# Shaping a minibinder against a phage tail protein

A methionine on a helix of the target, a phage tail protein from Betaproteobacteria, offered its flexible, greasy side chain to an 85-residue minibinder.

Target sequence: MSEPITLEKPIARGEQTIPAITLRKPDAGALRGIVLSDLLRMEAGAVADLLPRITEPPLLPHEVARMDAADLMACAVEISNFLLPRSLKPAG

Starting binder: SSWGLPPEELLELFRRASVRQALREFKDIDKEEAKREFDLLLDSFKEGLSVEEAAEKARATFGKDPSIFRRQALMANIFVVNHIN

Backbone model:
Amino acid sequence: MSEPITLEKPIARGEQTIPAITLRKPDAGALRGIVLSDLLRMEAGAVADLLPRITEPPLLPHEVARMDAADLMACAVEISNFLLPRSLKPAG
Amino acid sequence: SSWGLPPEELLELFRRASVRQALREFKDIDKEEAKREFDLLLDSFKEGLSVEEAAEKARATFGKDPSIFRRQALMANIFVVNHIN
Repeated sequence: MSEPITLEKPIARGEQTIPAITLRKPDAGALRGIVLSDLLRMEAGAVADLLPRITEPPLLPHEVARMDAADLMACAVEISNFLLPRSLKPAG
Repeated sequence: SSWGLPPEELLELFRRASVRQALREFKDIDKEEAKREFDLLLDSFKEGLSVEEAAEKARATFGKDPSIFRRQALMANIFVVNHIN
């Protein structure tokens, strides 16, 4: 369902490269141990901690640590979009 | 900044990512329009305008529905306040 993010710097995995990733909306399990306000503030560390849990293909922590800053920022913005409300309207 | 980049570089990365996200969310806007809207928002926040002041300026300039634009303005304000200031 999510559109892929094409990476400025494809992620190397041995002889393979990962040219694009897809992010899922995090559920409660994915957010465990992560401070939500840090994600909303787009703190690089919080984003990096979350990515292995929500990426397709799943990224490894050391792969995230070496991501190009532009790619990490693209992820941060997408995550912020998942977390901010789209509109406020009473249910009833 | 937790990003370890100079503010000008970090702001440019944010602008590019934000335009990309907006184009994915809003099917009826074009890339140049989104760029102009984000440029106005980021300039406004760098000048110290509130979210409401920036949204008013953007609405007057571009005729955008405030609820559609408000989320992007909030995201941009949070980013500028926490990382650019």

Every structure and outcome here was computed, and no affinity was measured.

That methionine, target M73, was surrounded by the binder's W3 from the N-terminal loop, L10, L13, F14 and A17 from helix 1, and F79 from helix 4. Below, target residues are always labelled as such, and the rest are the binder's. Each mutant was made from the working design, the best so far, and compared with it.

## Mutant 1

From what the model said, F14->P + Q21->L + R71->N likely diminished binding greatly. F14 had lain against target M42, M73 and V77, whereas proline only grazed target M73 and may have distorted helix 1. L21 kept target V77 but left target N81, and N71 lost arginine's hydrogen bond to that residue. The starting binder remained the working design.

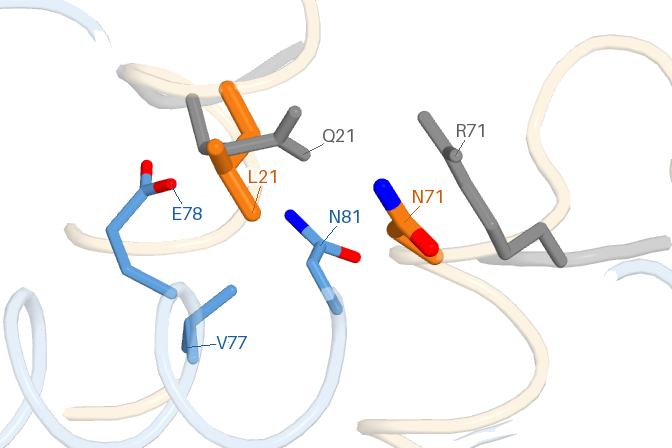
R71->N and Q21->L near target V77, E78 and N81, with the old binder laid onto the new pose (old side chains gray, new orange, target blue). Throughout, dashed lines are the polar contacts of just the one model drawn; some don't hold up in repeat predictions, and the text doesn't count them.

## Mutant 2

The Q72->Y + N82->T + I84->L variant showed better predicted binding and became the working design. On helix 4, Q72 had made no lasting contact, while the longer tyrosine hydrogen-bonded to target N81. T82 rested on target R41 as asparagine had, and loop position 84 stayed off the interface. The new bond is a tempting explanation, but no substitution was tested alone.

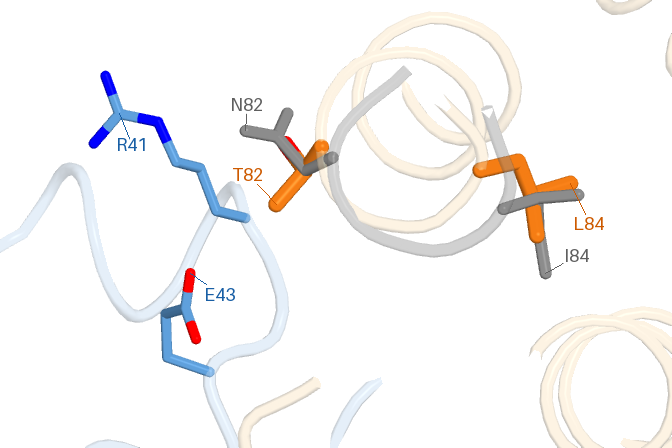
N82->T and I84->L with target R41 and E43.

## Mutant 3

Consider F14->L + R71->Q + I78->R. Relative to the working design, predicted affinity was lowered. L14 held target M42 and M73 but no longer reached target V77, so the smaller side chain probably filled this patch less well. Q71 preserved the hydrogen bond to target N81. R78 added contact with target L40, but placed a positive charge against target R41, another possible cost.

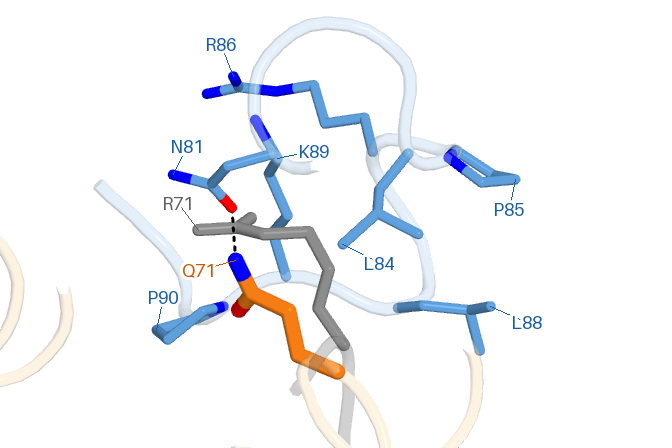
R71->Q with target N81, L84, R86 and K89.

## Mutant 4

According to the model, P66->A + R70->E + T82->N likely weakened binding. Position 66 had no persistent contact either way, and position 70 shifted from target P90 to target L88. The restored N82 still leaned on target R41. These modest changes along helix 4 do not explain the loss.

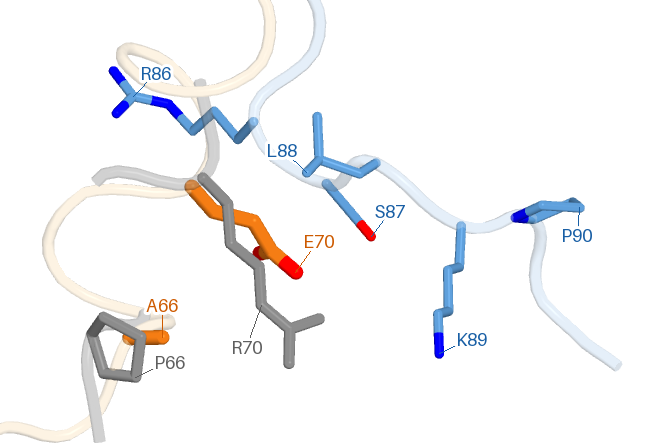
R70->E and P66->A beside the target stretch from R86 to P90.

## Mutant 5

The S2->Y + F14->Y + Q21->E + R70->Y variant showed poorer computed binding. Y2 gave up serine's hydrogen bonds to target E43 and the backbone of target A44. E21 brought a negative charge close to target E78, presumably a repulsive pairing. Y14 kept phenylalanine's partners and Y70 spread across target L88, K89 and P90, but any benefit was outweighed.

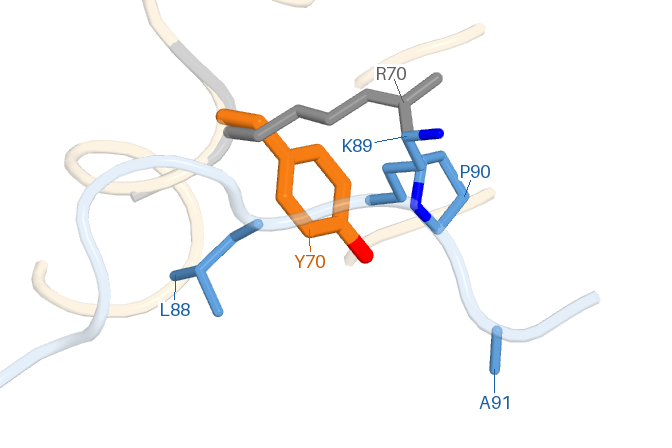
R70->Y with target L88, K89, P90 and A91.

## Mutant 6

With S2->N + L5->F + A17->Y, predicted affinity fell far below that of the working design. A17 had nestled among target M73, A74 and V77. Tyrosine lay on target A70 and A74 instead, and F14 lost target V77, which suggests that the ring was too large to let helix 1 sit closely. N2 also dropped the bond to the backbone of target A44, although F5 settled against target A69.

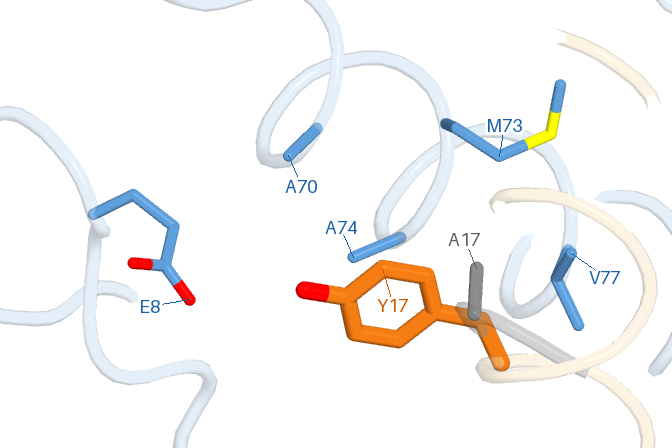
A17->Y with target A70, M73, A74 and V77.

## Mutant 7

The model indicated that S2->L + W3->L + E52->I + M75->S likely cut binding sharply. W3 had hydrogen-bonded to the backbone of target M42 while covering target A44, L72, M73 and A76, and leucine retained only target A44. M75 had spanned target M42, V77, S80 and L84, which serine scarcely reached. L2 lost serine's hydrogen bonds, and I52 made no lasting contact. Stripping away so much nonpolar packing was the probable cause.

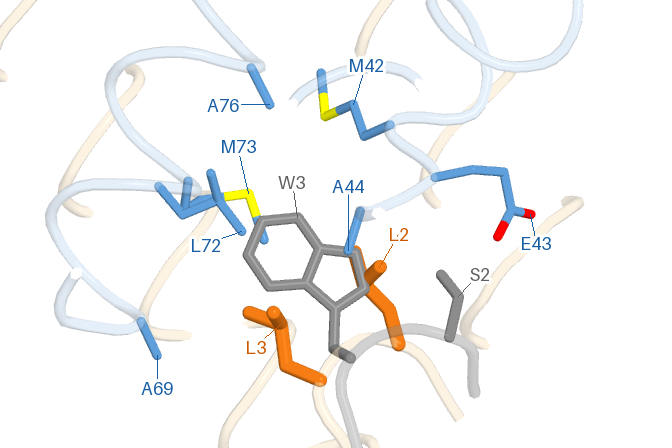
W3->L and S2->L with target M42, E43, A44, L72 and M73.

## Mutant 8

The Q21->L + R24->K + P66->A variant showed weaker modelled binding. On helix 1, R24 had formed salt bridges with target E3 and E78 and bonded to the backbone of target E3. Of these, lysine kept only the bridge to target E78, perhaps because it lacks arginine's broad, forked head. L21 stayed on target V77 and traded target E78 for target N81, while A66 remained out of contact.

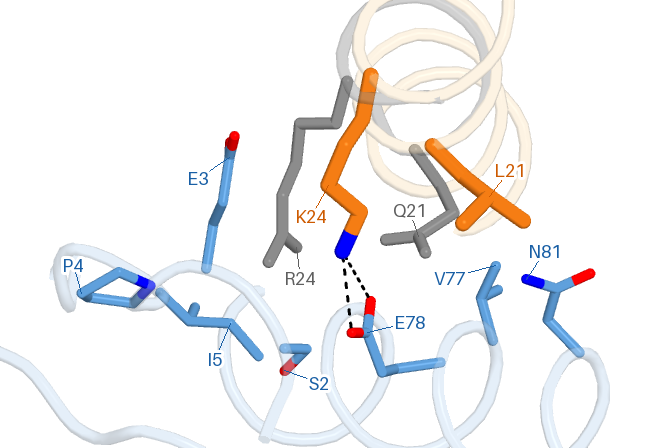
R24->K and Q21->L with target E3, V77, E78 and N81.

## Mutant 9

Take L10->K + R20->W + E52->W + L74->F. Expected affinity dropped relative to the working design. L10 had pressed against target M73, which lysine only brushed, and a charge is a poor match for that surface. W20 found no stable partner, and R24 lost its salt bridge to target E3. New contacts from W52 to target G92 and from F74 to target L88 did not compensate.

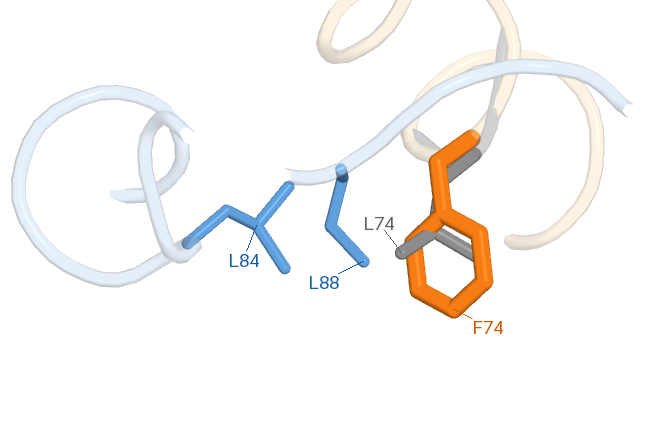
L74->F with target L84 and L88.

## Mutant 10

By the model's account, W3->R + L10->M + Y72->H likely diminished binding. Arginine kept none of tryptophan's contacts, and neighbouring S2 lost its hydrogen bonds too, as though the ring had been pinning down the loop. M10 only skimmed target M73, and H72 lost the bond to target N81.

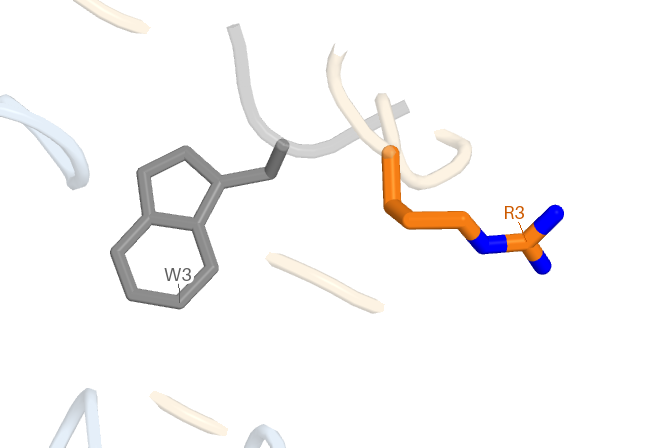
W3->R, with the old binder laid onto the new pose and no target residue drawn.

## Mutant 11

The L10->E + R71->H + F79->L variant showed much poorer predicted binding. L10 and F79 had approached target M73 from different helices, but glutamate hardly met it and L79 lost it. H71 still bonded to target N81 but left target L84, and M75 came away from target M42. Thinner hydrophobic cover over the target's methionines plausibly contributed.

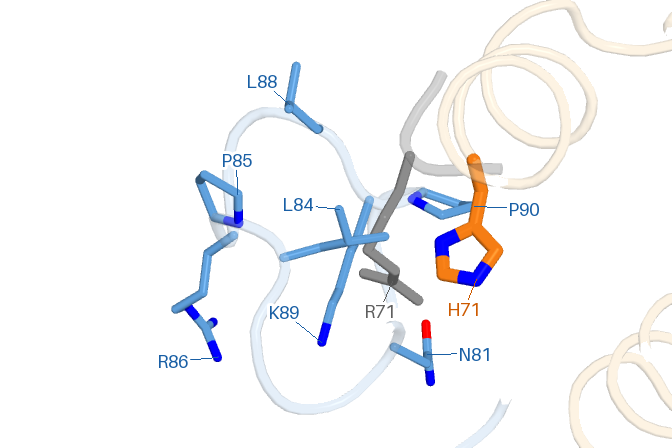
R71->H with target N81, L84 and R86.

## Mutant 12

Consider L5->N + S18->F + R20->I + R70->Y. Predicted affinity was greatly lowered, and the binder could not be placed reliably. L5, S18 and R20 had made only glancing contacts, and R70 had rested on target P90. A bulky F18 might have crowded target V77, but the contacts cannot settle the cause.

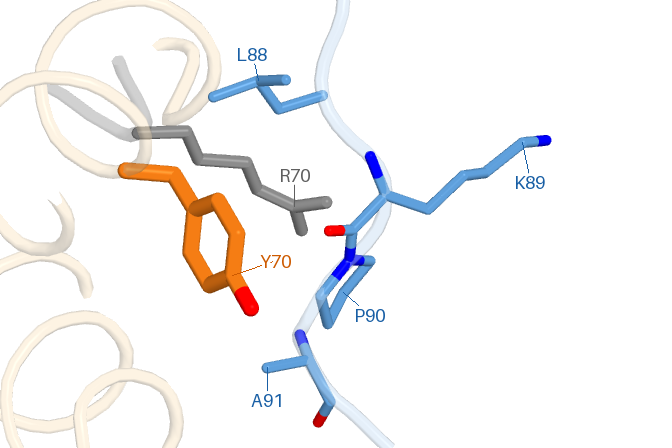
R70->Y, laid onto the earlier design's pose, with target L88, K89, P90 and A91.

## Mutant 13

From what the model said, R20->K + E37->Q + Y72->R + N77->Y likely enhanced binding, and this became the working design. K20 hydrogen-bonded to the backbone of target T6, which arginine had only grazed in the previous working design. R16 regained a salt bridge to target E8, although R24 lost its bridge to target E3. Q37, R72 and Y77 made no lasting contacts, so the bond from Y72 to target N81 was evidently dispensable here. A better fit along the target's N-terminal loop may have helped, but the credit cannot be assigned.

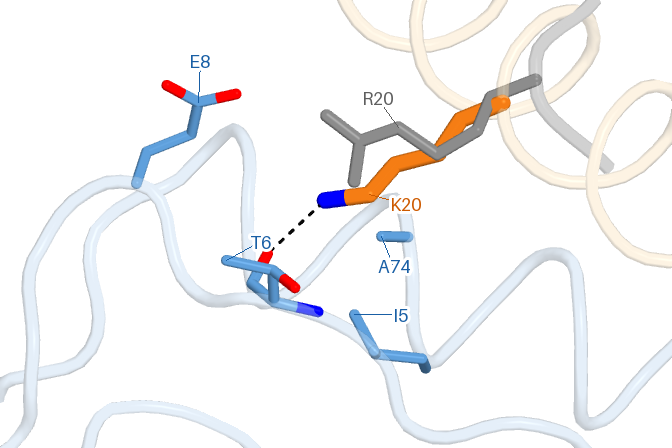
R20->K with target I5, T6, E8 and A74.

## Mutant 14

The A17->G + R24->Y + E25->L + S67->N variant showed far poorer computed binding, with no dependable model of the complex. A17 had fitted against target M73, A74 and V77, R24 had paired with target E78, and E25 had bonded to target N81. S67 had merely brushed target R86. Glycine may have loosened helix 1 just as the changes at 24 and 25 removed its charged anchors.

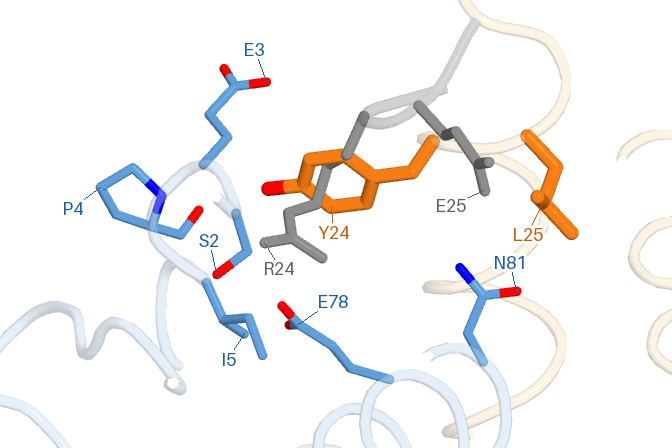
R24->Y and E25->L, laid onto the earlier design's pose, with target E3, P4, E78 and N81.

## Mutant 15

With R16->F + K20->R + K27->Q + F79->I, expected affinity fell steeply, and the binder's position became uncertain. R16 and K27 had formed salt bridges with target E8 and E3 respectively, which neutral replacements cannot do, so lost charge pairing is a reasonable guess. K20 had bonded to the backbone of target T6, and F79 had lightly touched target M42 and M73, so those substitutions may also have mattered.

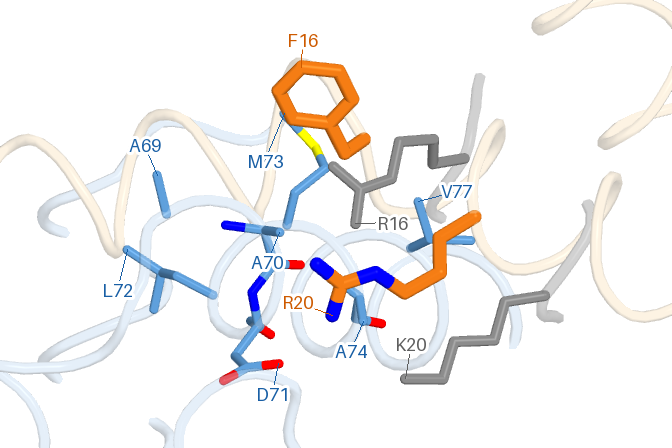
K20->R and R16->F, laid onto the earlier design's pose, with target A70, M73, A74 and V77.

## Mutant 16

The model suggested that R16->N + K20->M + S67->A + R71->Q likely weakened binding severely, and it offered no trustworthy placement. S67 had been marginal, but R16, K20 and R71 had made polar links to target E8, T6 and N81 respectively. Removing positive charge opposite the target's acidic N-terminal loop may again have been costly.

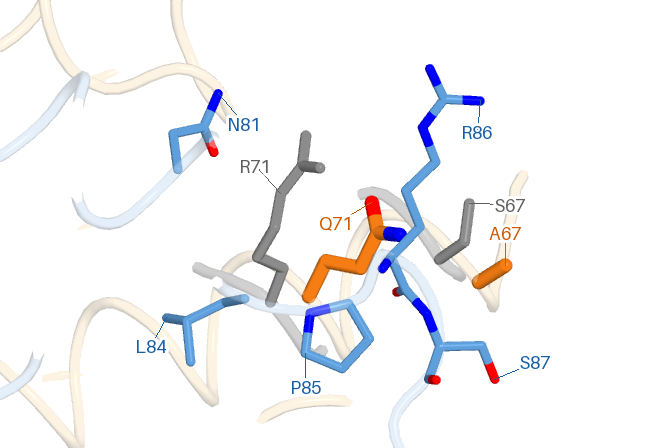
R71->Q and S67->A, laid onto the earlier design's pose, with target N81, L84 and R86.

## What the target wants

The best design was mutant 13, predicted to bind better than the start through a confidently modelled interface. Altogether it carried R20->K + E37->Q + Q72->R + N77->Y + N82->T + I84->L.

Final binder: SSWGLPPEELLELFRRASVKQALREFKDIDKEEAKRQFDLLLDSFKEGLSVEEAAEKARATFGKDPSIFRRRALMAYIFVVTHLN

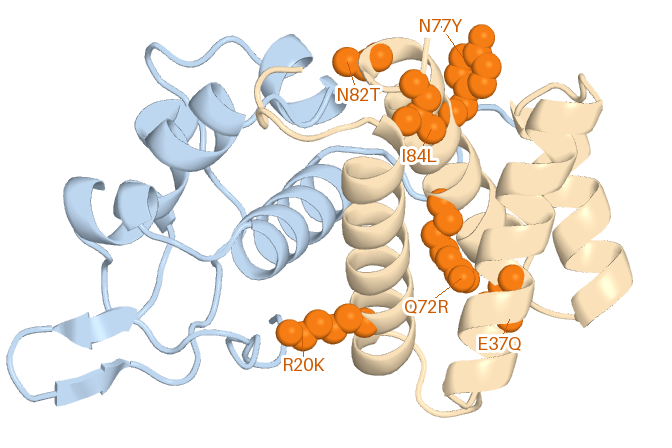
The final complex, with the target pale blue, the binder pale orange and side chains that differ from the start as orange spheres.

Because substitutions always came in groups, preferences at single positions are inferences. The predictions favored a hydrophobic centre over target M42, M73 and V77, with tryptophan at 3, leucines at 10 and the unvaried 13, phenylalanines at 14 and 79, methionine at 75 and a small alanine at 17.

Around it, they favored positive side chains at 16, 20, 24 and 27 facing the target's N-terminal loop and target E78, serine at 2 bonding to target E43 and A44, and arginine at 71 reaching target N81 and L84. Uncharged I78, T82 and H83 lay against target R41.

They disfavored mutants that shrank or charged the central side chains, put proline or glycine into helix 1, neutralized its basic residues, or introduced like charges beside target E78 or R41. Extra contact with the target's C-terminal tail never made up for such changes in predicted binding.